# Shaping a minibinder against a VapC family toxin

The target is a VapC family toxin from a type II toxin-antitoxin system of Acidobacteriota. Its binding site is a largely hydrophobic patch of strand and helix residues, bordered by charged side chains and exposed backbone.

Target sequence: MNLLIDTDVLSFTYKKDSRSTLYESYLKENFLIISFMTLAELNLWTLRNNWGEKRKNNLAEFLKDYLVIYADEKLCEIWAEIKSDAHRKGRPIETADAWVAAVALMFNIPLVTNNRKHFENVGNLQIISEA

The starting binder, 71 residues in three helices: RSLTVEELADDFSASLARGGGYTRRILESALEVLRNKARRLSEDGDDDDAEEAEQAAEDFIAQMAEQARRR

A model of the two together, with the target as the first chain:
């Protein structure tokens, strides 16, 4: 399967958090995709924790196993539809989560996340969560 | 079926001659990811996992090539 990996699951895996064992088979057996937003969040994390070049390079090496999807005009349209629908339903979605959801919908792939509640109201989104 | 990474790269490049730049960059990146993962899993002795990941990547590449044909 092709799987979109949310920032939280990716982080568990990189840090070898005990929760990563719940997702291990998904990550070994499948083609893995992340949003550019996940990349942005990881970069922010390295800055907030004052990582030196060696630690940043280790993260970059780890990310070589993931296809990063960047935005184009179509992805921006999907993002706007998600934000609008969530607002109409009275359940607004965070901006970063909306980008992740947009990638999943654009390519019709399941999202692997430990935060099911953040995404459960996004229409047509397939969610895989072990939380 | 089970194409080598080199065969996928050649076939992919030929198919993308007609495609858009965004789709081309995605497919080129997907091939690079496939090469890296196959290498790592093979070196760790996880050949069955490497084969399944390769099949998933081939399916993704086929999906993207189909989208490029439809424009």
């Amino acid at each position: 399967m092709n799987l979109l990996i949310d920032t939280d699951v990716l982080s568990f895996t990189y840090k070898k958090d005990s929760r990563s064992t719940l997702y291990e088979s998904y990550l070994k057996e499948n083609f893995l995709i992340i949003s550019f937003m996940t990349l942005a969040e990881l970069n922010l994390w390295t800055l907030r924790n004052n990582w030196g070049e060696k630690r940043k390079n280790n993260l970059a090496e780890f990310l070589k196993d993931y296809l990063v999807i960047y935005a184009d005009e179509k992805l921006c349209e999907i993002w706007a539809e998600i934000k609008s629908d969530a607002h109409r339903k009275g359940r607004p979605i965070e901006t970063a989560d909306a980008w992740v959801a947009a990638v999943a919908l654009m390519f019709n792939i399941p999202l692997v996340t430990n935060n099911r509640k953040h995404f459960e109201n996004v229409g047509n989104l397939q969610i895989i969560s072990e939380a | 079926r089970s194409l080598t990474v080199e065969e996928l790269a050649d076939d992919f490049s030929a198919s993308l001659a007609r495609g858009g730049g965004y789709t081309r960059r995605i497919l080129e990146s997907a091939l690079e990811v496939l090469r890296n993962k196959a290498r790592r899993l093979s070196e760790d002795g996880d050949d069955d996992d490497a084969e399944e990941a390769e099949q998933a990547a081939e399916d993704f590449i086929a999906q993207m090539a189909e989208q490029a044909r439809r424009r």

All structures and binding effects here are computed, and none of these binders has been made or tested. Every mutation is in the binder, and each trial is built on and compared with the best design so far.

## Trial 1

Isoleucine 26, which rests on target Ile69, changes to valine, and aspartate 46, which forms a salt bridge with target Lys28, to glutamate. Predicted affinity is about the same, so the starting design stays. Both conservative replacements keep their contacts, although binder Asp49 slips off target Lys28.

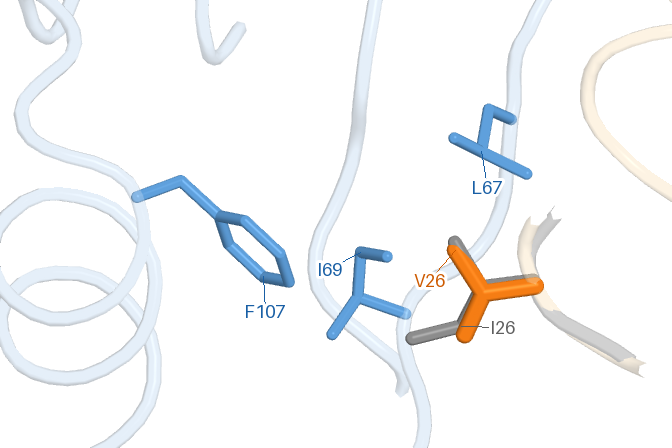
Isoleucine 26 (gray) to valine (orange), with target Leu67, Ile69 and Phe107 in blue. Here and below, any dashes link polar atoms that lie close in one sampled model; a bond that most other predictions lack is treated as absent in the text.

## Trial 2

The mutations are valine 33 to threonine and alanine 53 to valine. Val33 lies against target Phe31, Asp65, Tyr66 and Leu67, while Ala53 only grazes the target from Lys28 to Phe31.

The predicted gain is large, and both are kept. Thr33 retains the same neighbors, and Val53 reaches target Glu29 and Asn30. The valine may fill a gap and the threonine may suit its partly polar surroundings, but their contributions cannot be separated.

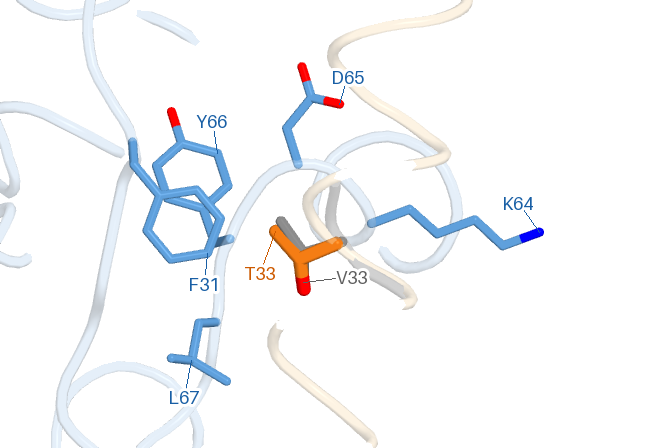
Valine 33 to threonine, with target Phe31, Asp65, Tyr66 and Leu67.

## Trial 3

This trial changes tyrosine 22 to phenylalanine, leucine 34 to tyrosine, asparagine 36 to histidine and isoleucine 61 to valine. Tyr22 hydrogen-bonds to the backbone of target Tyr70 and touches target Asp72 and Met106. Leu34 brushes target Phe31, Asn36 meets target Lys64, and Ile61 has no lasting contact.

The modelled interface deteriorates sharply, and the set is discarded. Phe22 gains target Ala71 but loses Met106 and the hydrogen bond, while the other mutated positions' contacts are unchanged. The missing hydroxyl is therefore the likeliest cause.

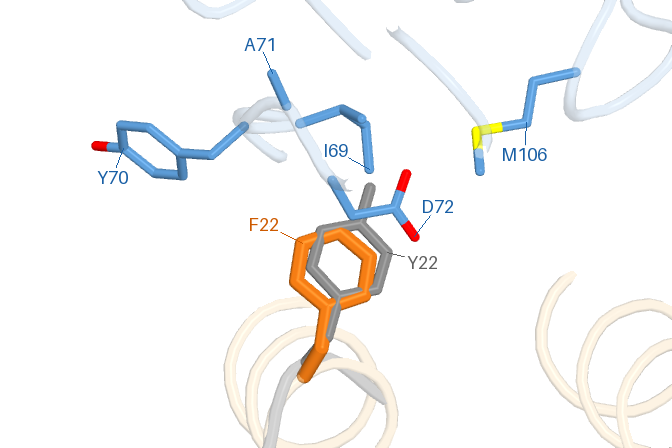
Tyrosine 22 to phenylalanine, with target Tyr70, Ala71, Asp72 and Met106.

## Trial 4

Threonine 33 goes to arginine, leucine 34 to isoleucine, alanine 56 to serine and alanine 57 to threonine. Thr33, Ala57 and, marginally, Leu34 touch target Phe31, while Ala56 contacts target Met1 and Asn2.

The predicted effect is strongly negative, and none is kept. The binder cannot be placed reliably, so its contacts offer no explanation. Larger side chains, especially the arginine, may crowd a close-fitting surface.

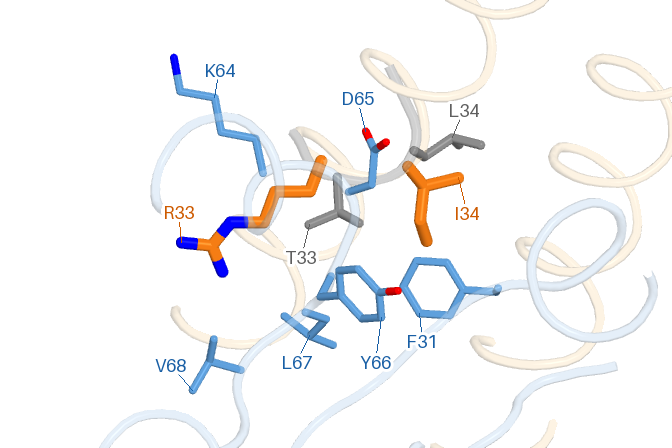
Threonine 33 to arginine and leucine 34 to isoleucine, near target Phe31, Asp65 and Leu67.

## Trial 5

Here tyrosine 22 changes to arginine, lysine 37 to threonine, aspartate 49 to tryptophan and alanine 57 to tyrosine. Tyr22 hydrogen-bonds to target backbone at Tyr70, as binder Lys37 does at target Leu27 and Asn30. Asp49 pairs with target Lys28, and Ala57 touches target Phe31.

These mutations are expected to reduce affinity greatly and are dropped. No dependable binding mode emerges, perhaps because hydrogen bonds are disturbed just as bulky rings are added.

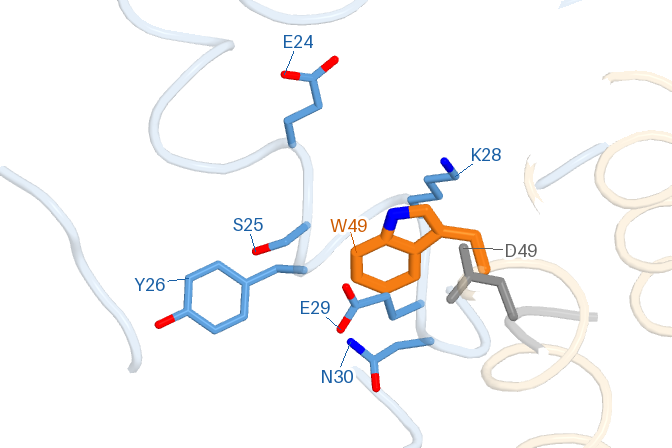
Aspartate 49 to tryptophan, overlaid on the earlier design's pose near target Lys28 and Glu29.

## Trial 6

Asparagine 36, which touches target Lys64, changes to histidine, and glutamate 52, which lies near the like charge of target Glu29, to serine.

The modelled interface improves, and both carry forward. His36 keeps its contact and adds a hydrogen bond to target Asp65, while Ser52 bonds to the backbone of target Glu29. Trading repulsion for a hydrogen bond plausibly helps, though either mutation could be responsible.

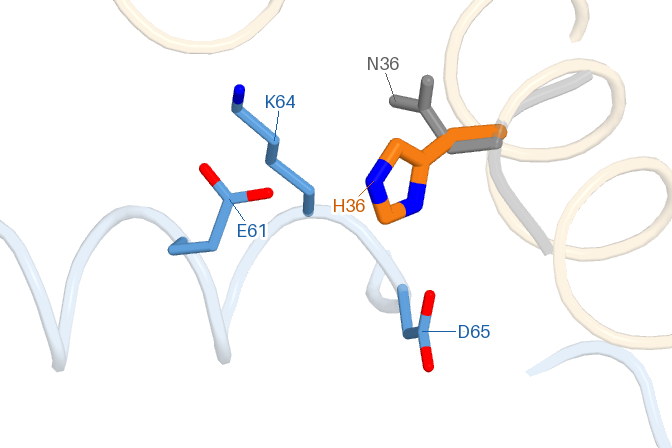
Asparagine 36 to histidine, with target Glu61, Lys64 and Asp65.

## Trial 7

The mutations are arginine 25 to asparagine, alanine 30 to valine, alanine 57 to glutamine and phenylalanine 60 to methionine. Arg25 has no stable target partner, Ala30 touches target Leu67, and Ala57 target Phe31. Phe60 spans target Asn2, Ile33, Leu67 and Phe107.

A large predicted loss rules the set out, and the binder's placement becomes uncertain. Removing the central aromatic ring while enlarging both alanines may spoil the hydrophobic fit.

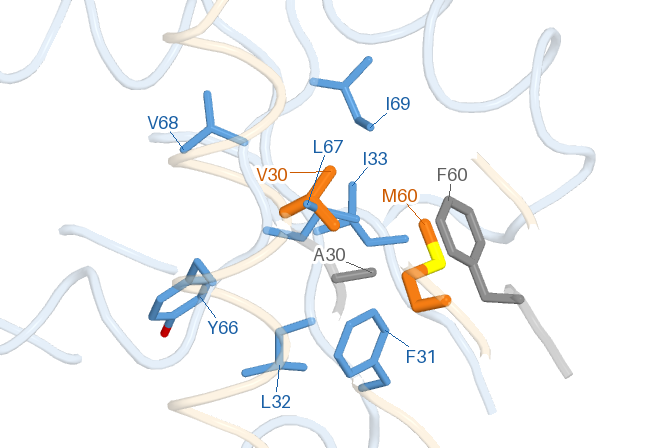
Phenylalanine 60 to methionine and alanine 30 to valine, overlaid on the earlier pose near target Phe31, Ile33 and Leu67.

## Trial 8

Alanine 9, outside the interface, changes to valine, and tyrosine 22, against target Tyr70, Asp72 and Met106, to methionine. The predicted effect is negative, and neither is retained. Met22 merely skims target Ala71 and Asp72. Like phenylalanine, it lacks the hydrogen bond to target backbone, which again suggests that the tyrosine hydroxyl matters.

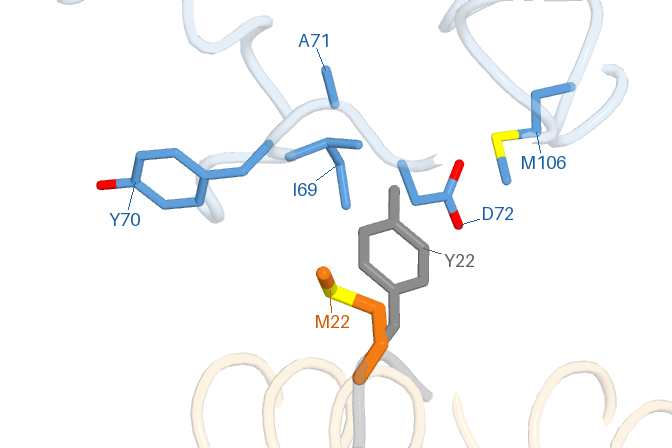
Tyrosine 22 to methionine, with target Tyr70, Ala71 and Asp72.

## Trial 9

Aspartates 46 and 49, both salt-bridged to target Lys28, each change to tryptophan. The pair is rejected with a large predicted loss. Trp46 hardly reaches the lysine, while Trp49 lies on target Lys28 and Glu29. Bulky rings seem a poor substitute for charge pairing at this polar edge.

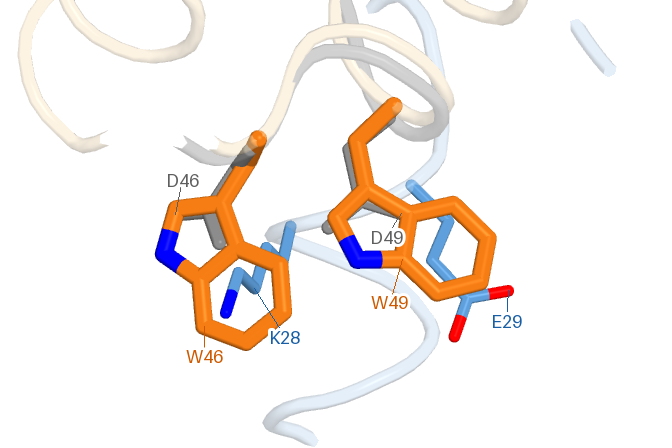
Aspartates 46 and 49 to tryptophan, with target Lys28 and Glu29.

## Trial 10

Serine 15 goes to glutamine, isoleucine 26 to histidine, alanine 30 to leucine and threonine 33 back to valine. Ser15 has no regular contact, Ile26 touches target Ile69, and binder Ala30 and Thr33 share target Leu67.

The modelled interface deteriorates severely, leaving no trustworthy arrangement, and all are dropped. Leu30 may be too large, or His26 too polar for its hydrophobic partner, but no mutation is isolated.

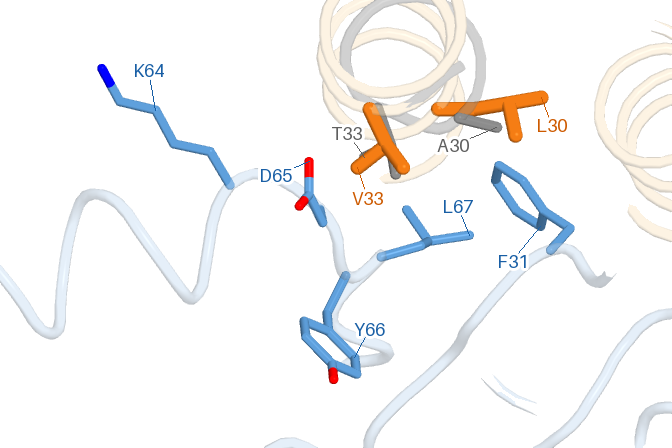
Threonine 33 to valine and alanine 30 to leucine, near target Phe31, Tyr66 and Leu67.

## Trial 11

This trial changes alanine 38 to lysine, aspartate 49 to serine, methionine 64 to leucine and alanine 65 to arginine. Asp49 pairs with target Lys28 but also lies near target Glu29. Met64 touches target Phe107, and neither alanine engages the target.

The combination is expected to enhance affinity and is adopted. Ser49 still touches target Lys28, Leu64 only grazes target Phe107, and the new basic residues find no steady partner. Binder Val53 and Phe60 settle onto target Phe31. Relief of repulsion from target Glu29 may outweigh the lost salt bridge, though the credit belongs to the set.

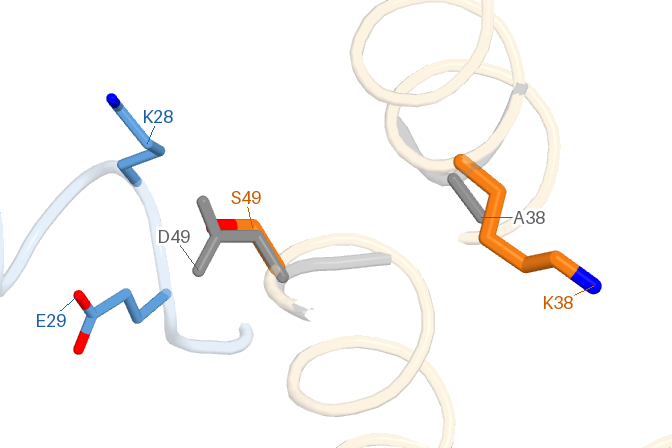
Aspartate 49 to serine and alanine 38 to lysine, with target Lys28 and Glu29.

## Trial 12

Alanine 30, against target Leu67, changes to lysine, and aspartate 59, just within reach of target Asn2, to asparagine.

The predicted effect is strongly negative, so both are discarded. Asn59 has no stable contact. Lys30 hydrogen-bonds to target Asn2 and touches target Phe31 and Leu67, but binder Thr33, Lys37 and Val53 all lose packing. The long, charged side chain probably makes its own contacts at the expense of the surrounding fit.

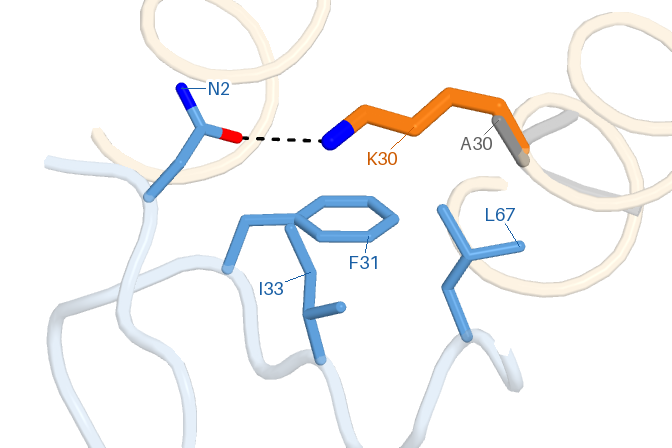
Alanine 30 to lysine, with target Asn2, Phe31, Ile33 and Leu67.

## Trial 13

The mutations are glycine 20 to glutamine, leucine 34 to tyrosine, glutamine 63 to arginine and glutamine 67 to leucine. Gln63 and Gln67 hydrogen-bond to target backbone at Phe107 and Met106, respectively. Leu34 brushes target Phe31, and Gly20 has no consistent contact.

The result is a predicted gain, and all carry forward. Arg63 hydrogen-bonds to target Asn2 and the backbone of target Phe107 and Asn108, while lying along Phe107 and Ile109. Binder Leu67 covers target Met106 and Phe107. Contacts at positions 20 and 34 are unchanged, so arginine's reach and leucine's hydrophobic packing are the likelier contributors.

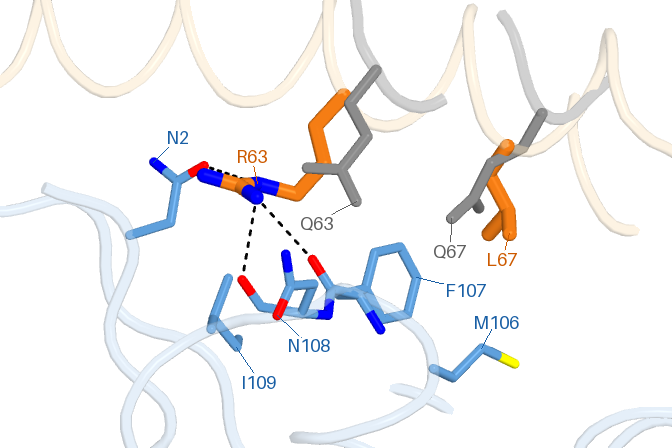
Glutamine 63 to arginine and glutamine 67 to leucine, with target Asn2 and Met106 through Ile109.

## Trial 14

Leucine 31 changes to valine and glutamate 43 to glycine, both at positions without steady target contact. The predicted effect is neutral, and the best design so far stands. The replacements also stay clear of the target, which probably explains the tolerance.

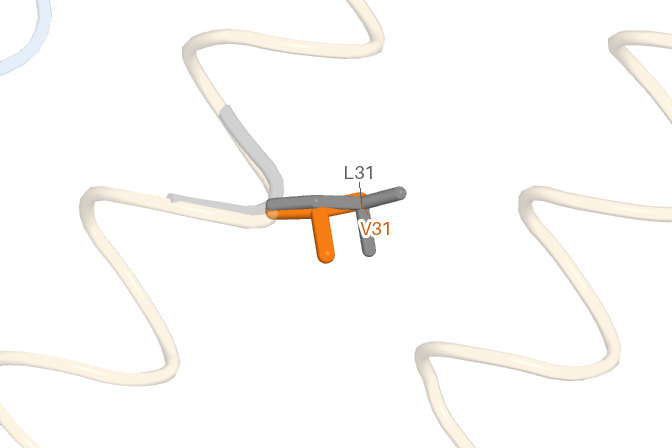
Leucine 31 to valine, with no target residue near enough to draw.

## Trial 15

Leucine 41, on target Lys28, and alanine 57, on target Phe31, both change to tyrosine. This is expected to reduce affinity greatly, and neither is kept. Each tyrosine retains its partner, but binder Thr33 and Lys37 lose packing, and binder Ser52 loses its hydrogen bond to target Glu29. The rings may prop the helices away from the surface.

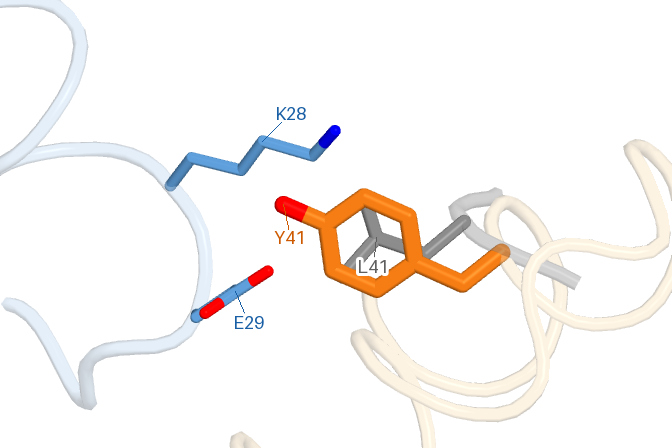
Leucine 41 to tyrosine, with target Lys28 and Glu29.

## Trial 16

Leucine 41 goes to valine, valine 53 to leucine, leucine 64 to glycine and leucine 67 to alanine. Leu41 touches target Lys28, and Val53 target Glu29. Binder Leu67 covers target Met106 and Phe107, the latter also grazed by binder Leu64.

The predicted loss is large, and the set is rejected. Leu53 shifts to target Phe31, the shortened residues lose their contacts, and binder Tyr22 comes off target Tyr70 and Ala71. The smaller side chains probably cannot reach, and glycine may also loosen the third helix.

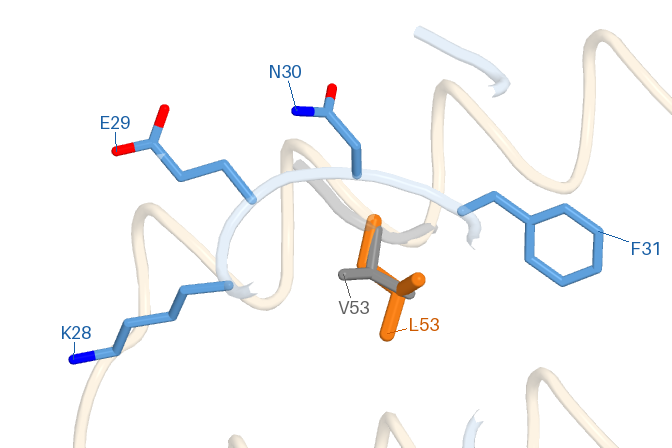
Valine 53 to leucine, with target Lys28 through Phe31.

## Trial 17

Threonine 33 changes to serine and arginine 71 to lysine. Thr33 sits among target Phe31, Asp65, Tyr66 and Leu67, while Arg71 forms a salt bridge with target Asp72 and touches target Lys74.

Predicted affinity hardly moves, and neither is adopted. Ser33 keeps only target Tyr66, and Lys71 disengages. New hydrogen bonds, from binder His36 to target Glu61 and from binder Lys37 to the backbone of target Lys28, may compensate.

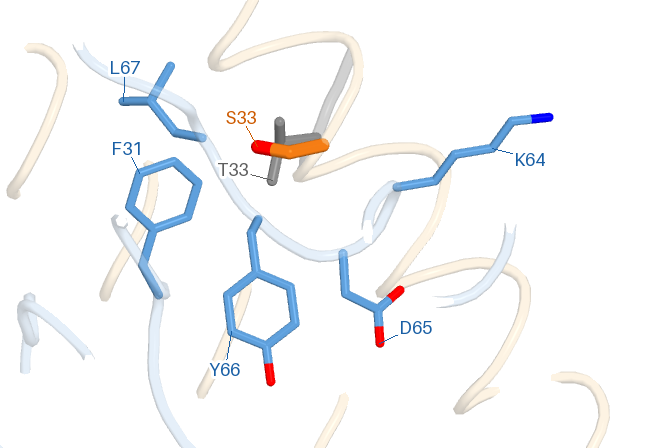
Threonine 33 to serine, with target Phe31, Asp65, Tyr66 and Leu67.

## Trial 18

Alanine 30, against target Phe31 and Leu67, changes to valine, and arginine 63, hydrogen-bonded to target Asn2, Phe107 and Asn108, to methionine.

The modelled interface deteriorates, and both are dropped. Val30 keeps its partners, but Met63 retains only packing with target Phe107, and binder Ser52 and Val53 leave target Glu29. The lost hydrogen bonds are a likely cause, though bulk at position 30 may contribute.

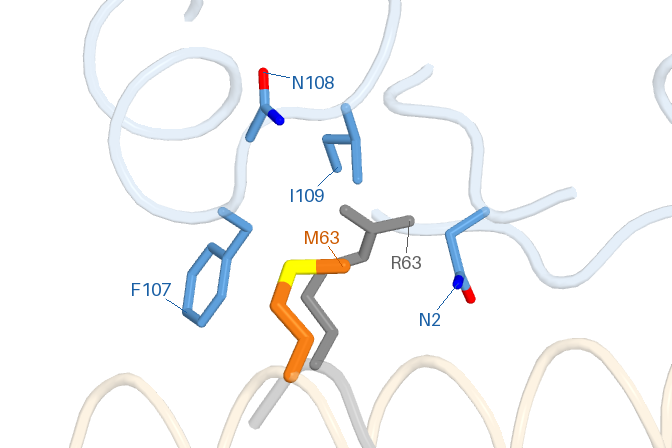
Arginine 63 to methionine, with target Asn2, Phe107, Asn108 and Ile109.

## What this target wants from a binder

The best design overall comes from trial 13 and also carries the mutations of trials 2, 6 and 11. Its interface is confidently modelled, with a large predicted gain over the start.

Final sequence: RSLTVEELADDFSASLARGQGYTRRILESALETYRHKKRRLSEDGDDDSAESVEQAAEDFIARLRELARRR

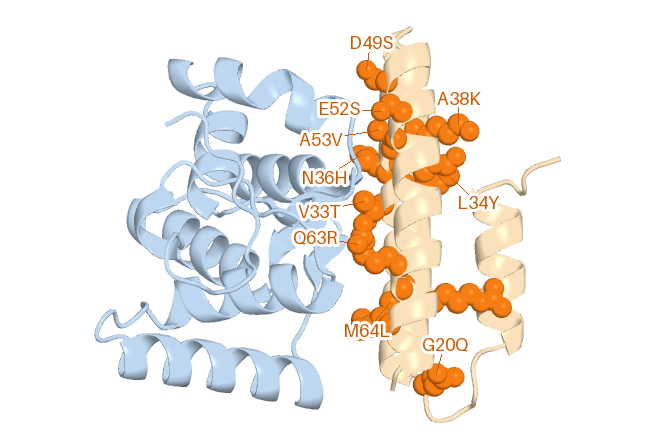
The final complex, with the target pale blue, the binder pale orange and side chains that differ from the start as orange spheres.

The predictions favor hydrophobic side chains over the hydrophobic patch: binder Phe60 among target Phe31, Ile33, Leu67 and Phe107, binder Ile26 on target Ile69, and binder Leu67 on target Met106 and Phe107. Around target Phe31 they favor small binder residues, with alanine at 30 and 57 and threonine or serine at 33.

At the rim, they favor hydrogen bonds to target backbone from binder Tyr22, Lys37, Ser52 and Arg63. Binder Arg40 and Asp46 pair with target Asp65 and Lys28, respectively, and binder His36 lies against target Lys64 and Asp65. Near target Glu29, compact neutral residues are preferred at binder positions 49, 52 and 53.

The predictions argue against replacing binder Tyr22, adding bulk at 30, 33 or 57, placing large aromatic rings beside target Lys28, and trimming the interface leucines. Because the mutations come in groups, each of these preferences remains an inference.